# Editing a nanobody against a DUF4326 domain-containing protein

Target, a DUF4326 domain-containing protein from Gammaproteobacteria: MIRVGRIGEPGAVNIARPSYLGNPFIIGVHGGRDSVCDQYEQWFEDQLRAGDVLLLGTLKRLLLLSQKQDLVLGCYCAPRRCHGETIKRFLEDPRRHACCVTAW

Starting nanobody (both chains are numbered sequentially): QVQLQESGGGLVQPGGSLRLSCAASGSPISHYAMGWYRQDPGKGRELVALIAWHNVTTYAGSVKGRFTISRDNAKNTVYLEMSSLKPEDTAVYYCNALWLRGDDTYEQFWGQGTQVTVSS

Backbone model:
Amino acid sequence: MIRVGRIGEPGAVNIARPSYLGNPFIIGVHGGRDSVCDQYEQWFEDQLRAGDVLLLGTLKRLLLLSQKQDLVLGCYCAPRRCHGETIKRFLEDPRRHACCVTAW
Amino acid sequence: QVQLQESGGGLVQPGGSLRLSCAASGSPISHYAMGWYRQDPGKGRELVALIAWHNVTTYAGSVKGRFTISRDNAKNTVYLEMSSLKPEDTAVYYCNALWLRGDDTYEQFWGQGTQVTVSS
């Protein structure tokens, strides 16, 4: 099971800044909460499309961990909307995983 | 705790170019969103350019296409390349480090500023 939770929960993987998966779009600079989450989603898809090696490697590591245990994606935002939902949707959709586990 | 020192300001003719530098000490700039702000006398500071994580950049509309922000984490330094300078760009330019304490709260650290004057 994969869920978005709070930083500091037992076993939570930190997805907040400065971690690699942190949202680079800043509330108050790039818009409100919904706007920065939408921008993250587009950025995330753009990086997947570009084949960004660090992103793919990080997602592969999380995917493998989620297959061994329940995974909590820890952020500051929960239960408010956050970029963690973009990561969760990717990890929960097997159709998206070819980029992380194939040799292409 | 991060300390910022700007340099590279000066007097330049319209259409000219300048490169501002911001040397940081006390903390790695990779921990911050780094930016340049400018200020006219008697006015508030206005964002000119910001570089955040993953090199995501944001520019004020008035400078987009003319200014470029970049950073060198190894030298702990942020740059602002300014080209096609206009008299309206005359201001004190400040380097800023933005430390995010949550998703919508932050702390800012400022340099002392460097004067840019664009005049014929």

All structures and binding changes described here were predicted by computation rather than observed in experiments.

## T105S

The first edit replaced T105, in the binder's CDR3, with serine. The threonine had no lasting contact with the target. Judged against the starting design, which served as the reference, the variant's predicted hold was neither firmer nor looser. Serine made no lasting contact either, so the missing methyl group probably mattered little. The edit was not kept.

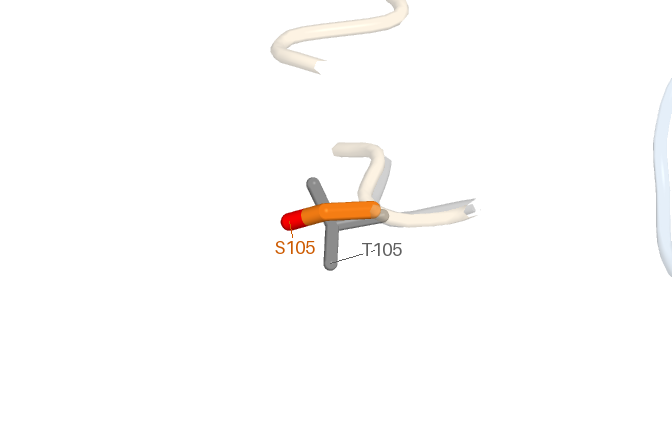
T105S, with the old side chain in gray and the new one in orange; target residues, blue in these close-ups, are too distant to appear here. In every panel, a dashed line is a polar contact in that particular model; the discussion ignores those that don't recur across predictions.

## D103I

The binder's D103, in CDR3, lay against target I27 and C77 and formed salt bridges with target R33 and R80. The isoleucine variant was predicted to be a much weaker binder than the reference and was discarded. It could not be placed reliably on the target. A hydrocarbon side chain was probably a poor substitute for a carboxylate beside two arginines.

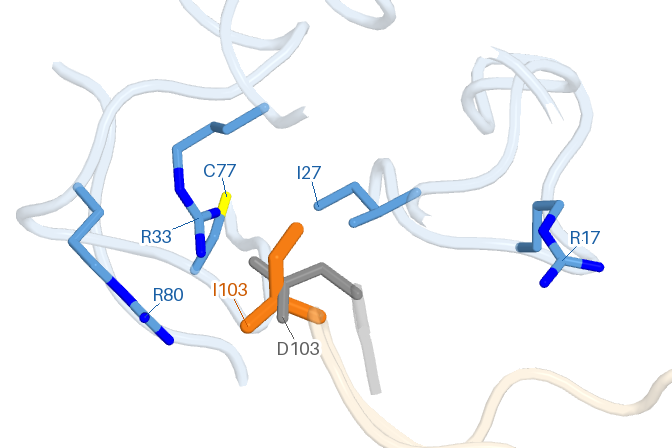
D103I with target R17, I27, R33, C77 and R80.

## N55D

This edit put a negative charge at N55, a CDR2 residue with no consistent target contact. It was neutral for predicted binding and was not adopted. The aspartate also found no steady partner. Elsewhere, the backbone of binder G102 gained a hydrogen bond to target R17, without evident benefit.

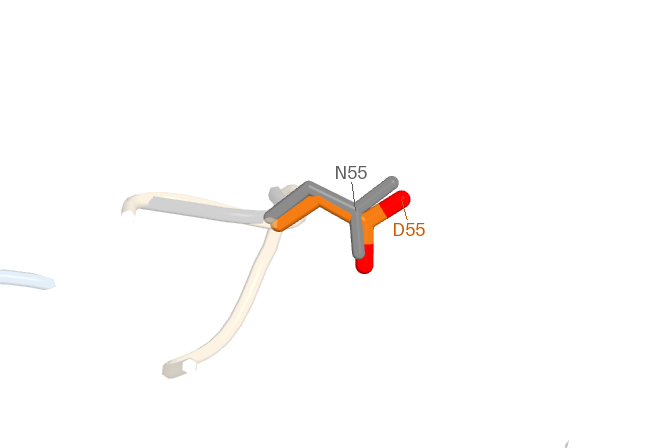
N55D, with no target residue near enough to be drawn.

## L50R

The binder's L50, in CDR2, only grazed target I26, V29 and H30. With arginine there, the binder fell far short of the reference in predicted binding, and leucine stayed. No dependable bound arrangement emerged. A long, charged side chain may have been hard to accommodate against this largely nonpolar patch.

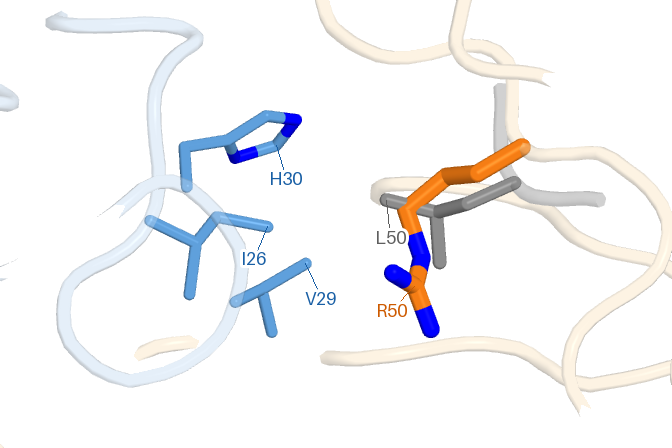
L50R with target I26, V29 and H30.

## D104E

The CDR3 residue D104 touched target I27 and paired with target R33 and R80. Lengthened to glutamate, it gave a variant expected to bind about as well as the reference. The packing and both salt bridges survived, suggesting that the flexible arginines could accept a carboxylate at either length. Aspartate was retained.

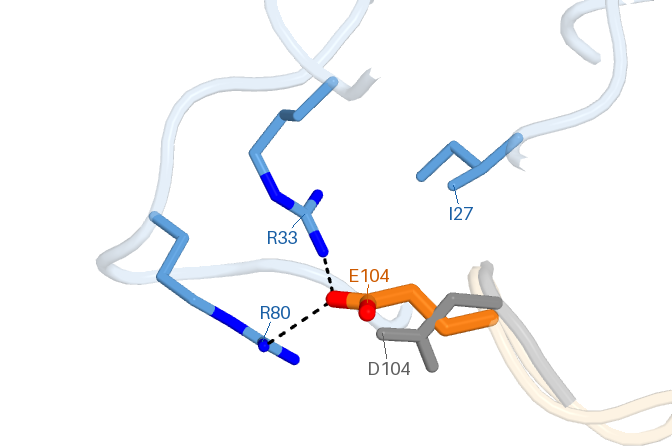
D104E with target I27, R33 and R80.

## L100T

In CDR3, L100 rested against target R17 and I26. The edit substituted the smaller, more polar threonine. The variant's predicted hold on the target was firmer, and it became the reference.

Threonine only brushed target R17, while binder R101 now packed against target Y76. Binder D103 lost both salt bridges and its contact with target C77. The smaller residue may have let the loop settle differently, but these contacts did not readily explain the gain.

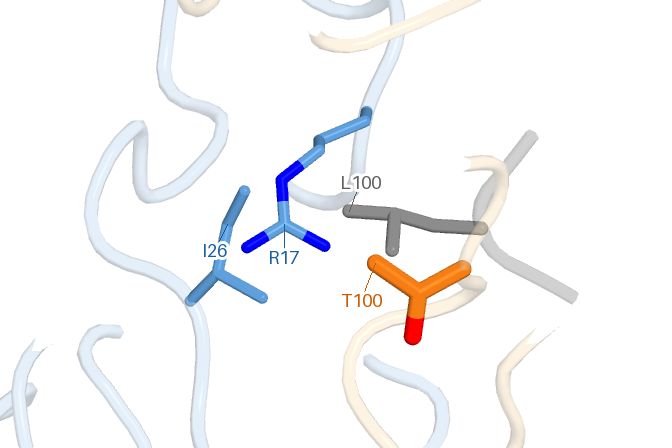
L100T with target R17 and I26.

## G102M

The binder's G102, in CDR3, made only glancing contact with target R17 and C77. The methionine variant, built on L100T, was predicted to be neither stronger nor weaker. Methionine packed against target N23, I27, C77 and C82, its backbone hydrogen-bonded to target R33, and binder T100 reached target I26. The cost of restricting a flexible glycine may have offset these additions. The edit was set aside.

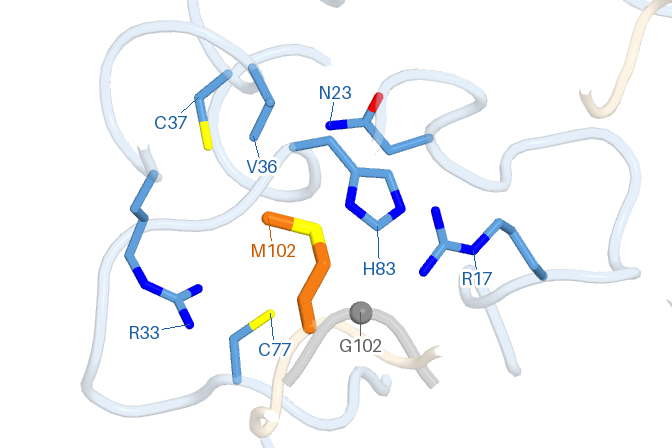
G102M amid target residues including R17, N23, R33 and C77.

## T58N

The binder's T58, in CDR2, formed a hydrogen bond with target H30. Replacing it with asparagine was a setback for predicted binding, so threonine remained. The modelled complex was too uncertain to assign contacts. Asparagine can also form hydrogen bonds, but its different reach and shape perhaps suited the histidine less well.

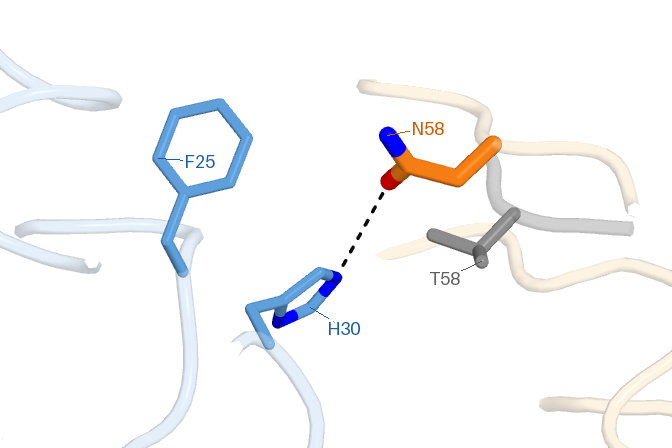
T58N with target F25 and H30.

## W53V

The large ring of W53, in the binder's CDR2, lay against target R17, P24 and I26. With valine in its place, the binder was predicted to underperform the reference by a wide margin, and the edit was dropped. Its position on the target was uncertain. Valine probably was too short to cover this surface and offered no polar interaction in exchange.

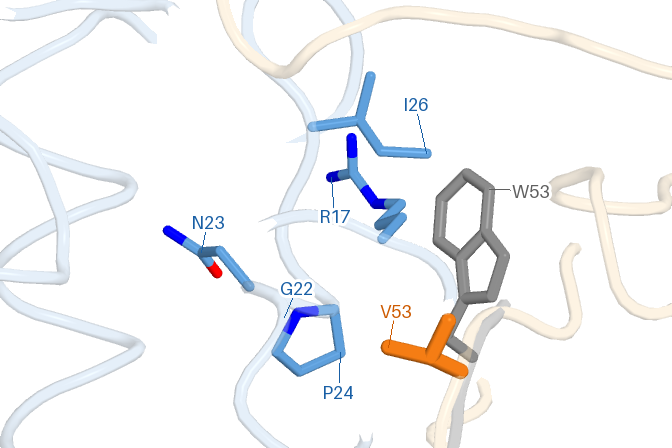
W53V with target residues including R17, P24 and I26.

## D103R

In the current reference, binder D103 packed against target Y76. The edit reversed its charge, and the variant was expected to bind much less tightly. No reliable complex was obtained, and aspartate stayed. Although D103 had no salt bridge in this reference, its loop lay near target R17, R33 and R80, which may have repelled another arginine. As with isoleucine, the edit also removed a negative charge from that neighborhood.

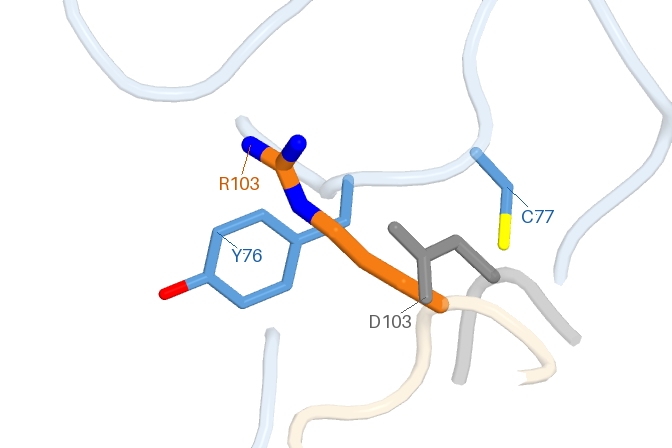
D103R with target Y76 and C77.

## W53E

This edit exchanged binder W53, still resting on target R17, P24 and I26, for glutamate. The predicted hold was about as firm as that of the reference, which remained unchanged.

Glutamate packed against target R17 and formed a salt bridge with it. Binder A52 picked up contact with target P24, and binder T100 with target R17. The charge pair and neighboring contacts apparently compensated for the ring in a way that valine could not.

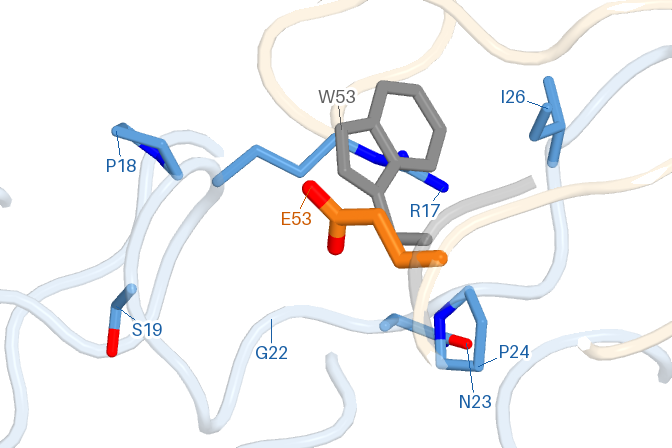
W53E with target residues including R17, P24 and I26.

## A33I

The binder's A33, in CDR1, lightly touched target I26. The isoleucine variant was computed to be a far weaker binder and was rejected. It had no well-defined placement on the target. Although isoleucine matched its neighbor's hydrophobic character, there may have been too little room for a branched side chain.

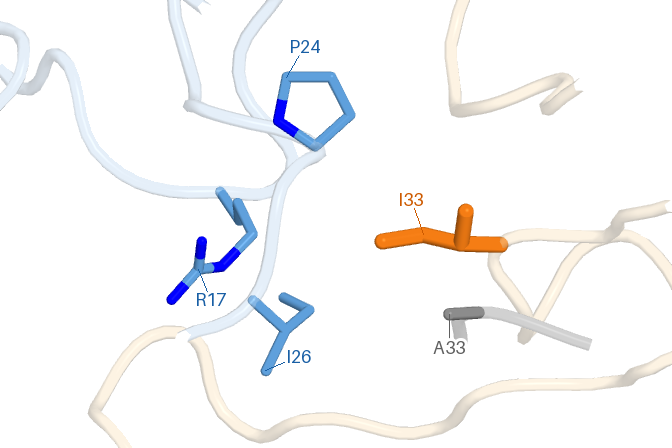
A33I with target R17, P24 and I26.

## T100W

The binder's T100, which just reached target R17, was enlarged to tryptophan. The edit was a heavy loss for predicted binding and was not kept. The variant's contacts could not be established. Since threonine had also surpassed leucine here, the position seemed to favor a small residue, and the bulky ring probably crowded the interface.

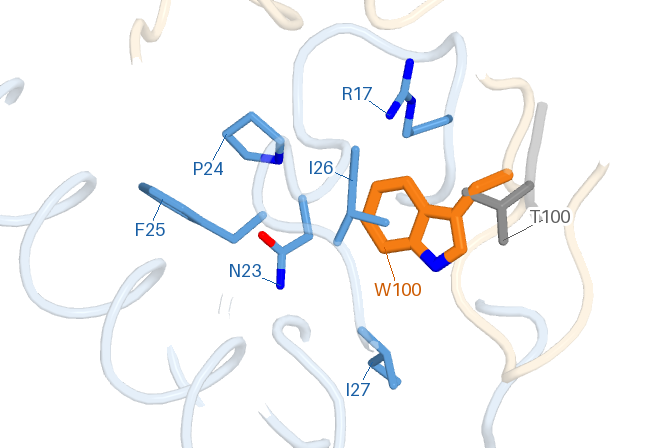
T100W with target R17 and N23 through I27.

## A33Y

Tyrosine was next substituted for binder A33, at the edge of contact with target I26. This binder lagged far behind the reference in predicted affinity, and alanine was again retained. No trustworthy bound structure resulted. Similar outcomes for an aliphatic and an aromatic replacement pointed to size as the likely problem.

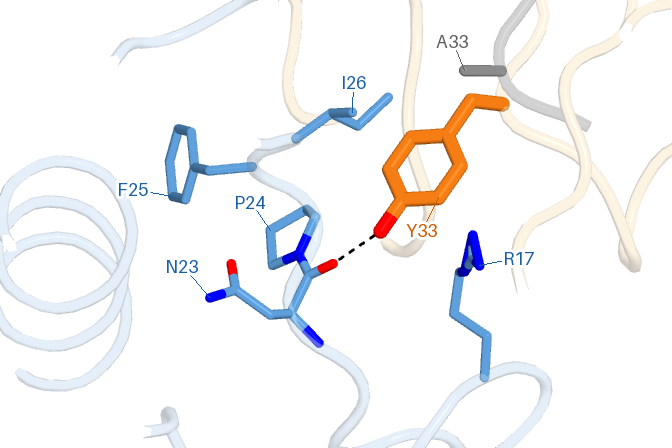
A33Y with target R17 and N23 through I26.

## Y106R

The binder's Y106, in CDR3, skimmed target I27. The arginine variant was expected to bind more tightly than the reference and replaced it, carrying L100T and Y106R forward.

Arginine formed a hydrogen bond to the backbone of target I27, and the backbone of binder G102 gained one to target R33. The long hydrogen-bond donor probably reached a backbone carbonyl that tyrosine had left unused.

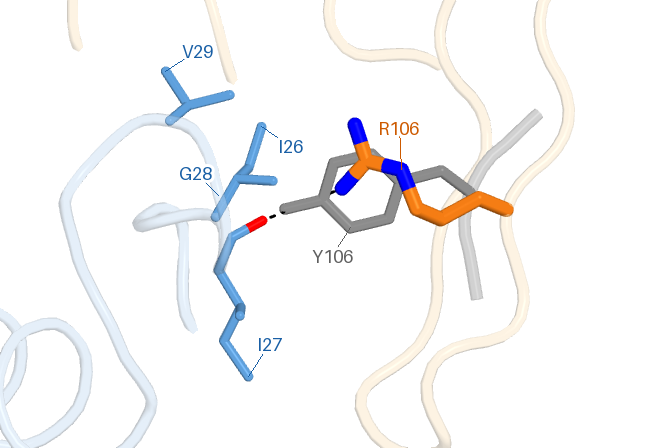
Y106R with target I26, I27, G28 and V29.

## R101P

The binder's R101, in CDR3, packed against target Y76. With proline substituted, the predicted hold on the target was firmer, and the edit was kept.

Proline maintained the contact with target Y76. Binder D103 left that tyrosine, packed against target I27 and regained its salt bridge with target R33, while binder G102 and D104 lost their bonds to that arginine. Proline may have stiffened the loop in a useful shape, and removing a positive charge near the target's arginines may also have helped.

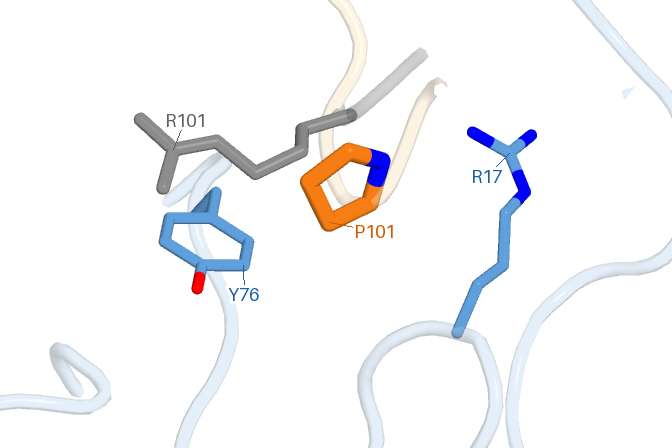
R101P with target R17 and Y76.

## The final design

The best design combined L100T, R101P and Y106R, all in CDR3. It was predicted to bind much more strongly than the starting nanobody, and its interface was modelled with confidence.

Final sequence: QVQLQESGGGLVQPGGSLRLSCAASGSPISHYAMGWYRQDPGKGRELVALIAWHNVTTYAGSVKGRFTISRDNAKNTVYLEMSSLKPEDTAVYYCNALWTPGDDTREQFWGQGTQVTVSS

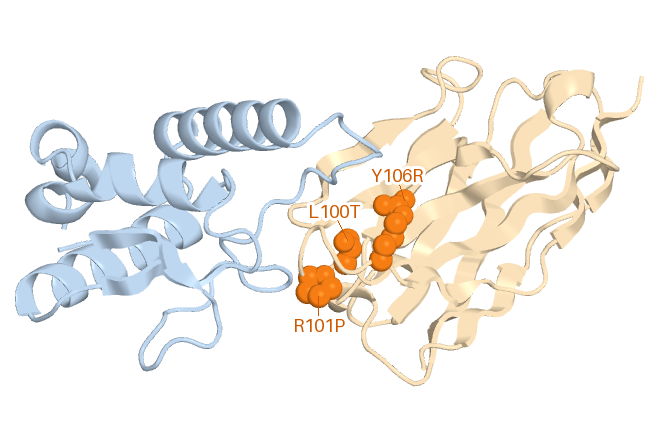
The final complex, with the target in pale blue, the binder in pale orange and the side chains that differ from the start as orange spheres.

## What the target wants from a binder

The predictions favored a CDR2 that covered the target's loop around P24. Binder W53 lay against target R17, P18, P24 and I26, and binder V56 against target P24 and F25. Binder H54 hydrogen-bonded to the backbone of target Y20 and packed against target Y20, P24 and W43. Position 53 accepted either a broad ring or a glutamate paired with target R17. At position 58, threonine was preferred to asparagine as the partner for target H30. Binder H54 and V56 were never varied.

In CDR3, the predictions favored compact residues followed by acidic ones. Binder T100 touched target R17 and I26 and bonded to R17 through its own backbone, while binder L98 also met target I26 and binder P101 rested on target Y76. Binder D103 paired with target R33 and binder D104 with target R80, and glutamate had served equally at 104 in the starting design. Arginine was favored at 106, although its backbone hydrogen bond was not among the final design's main contacts.

The predictions argued against bulk at binder positions 33 and 100, arginine at 50, valine at 53, and isoleucine or arginine at 103. Even positions that scarcely touched the target could be intolerant of larger side chains, and extra contacts alone, as with G102M, did not ensure stronger predicted binding.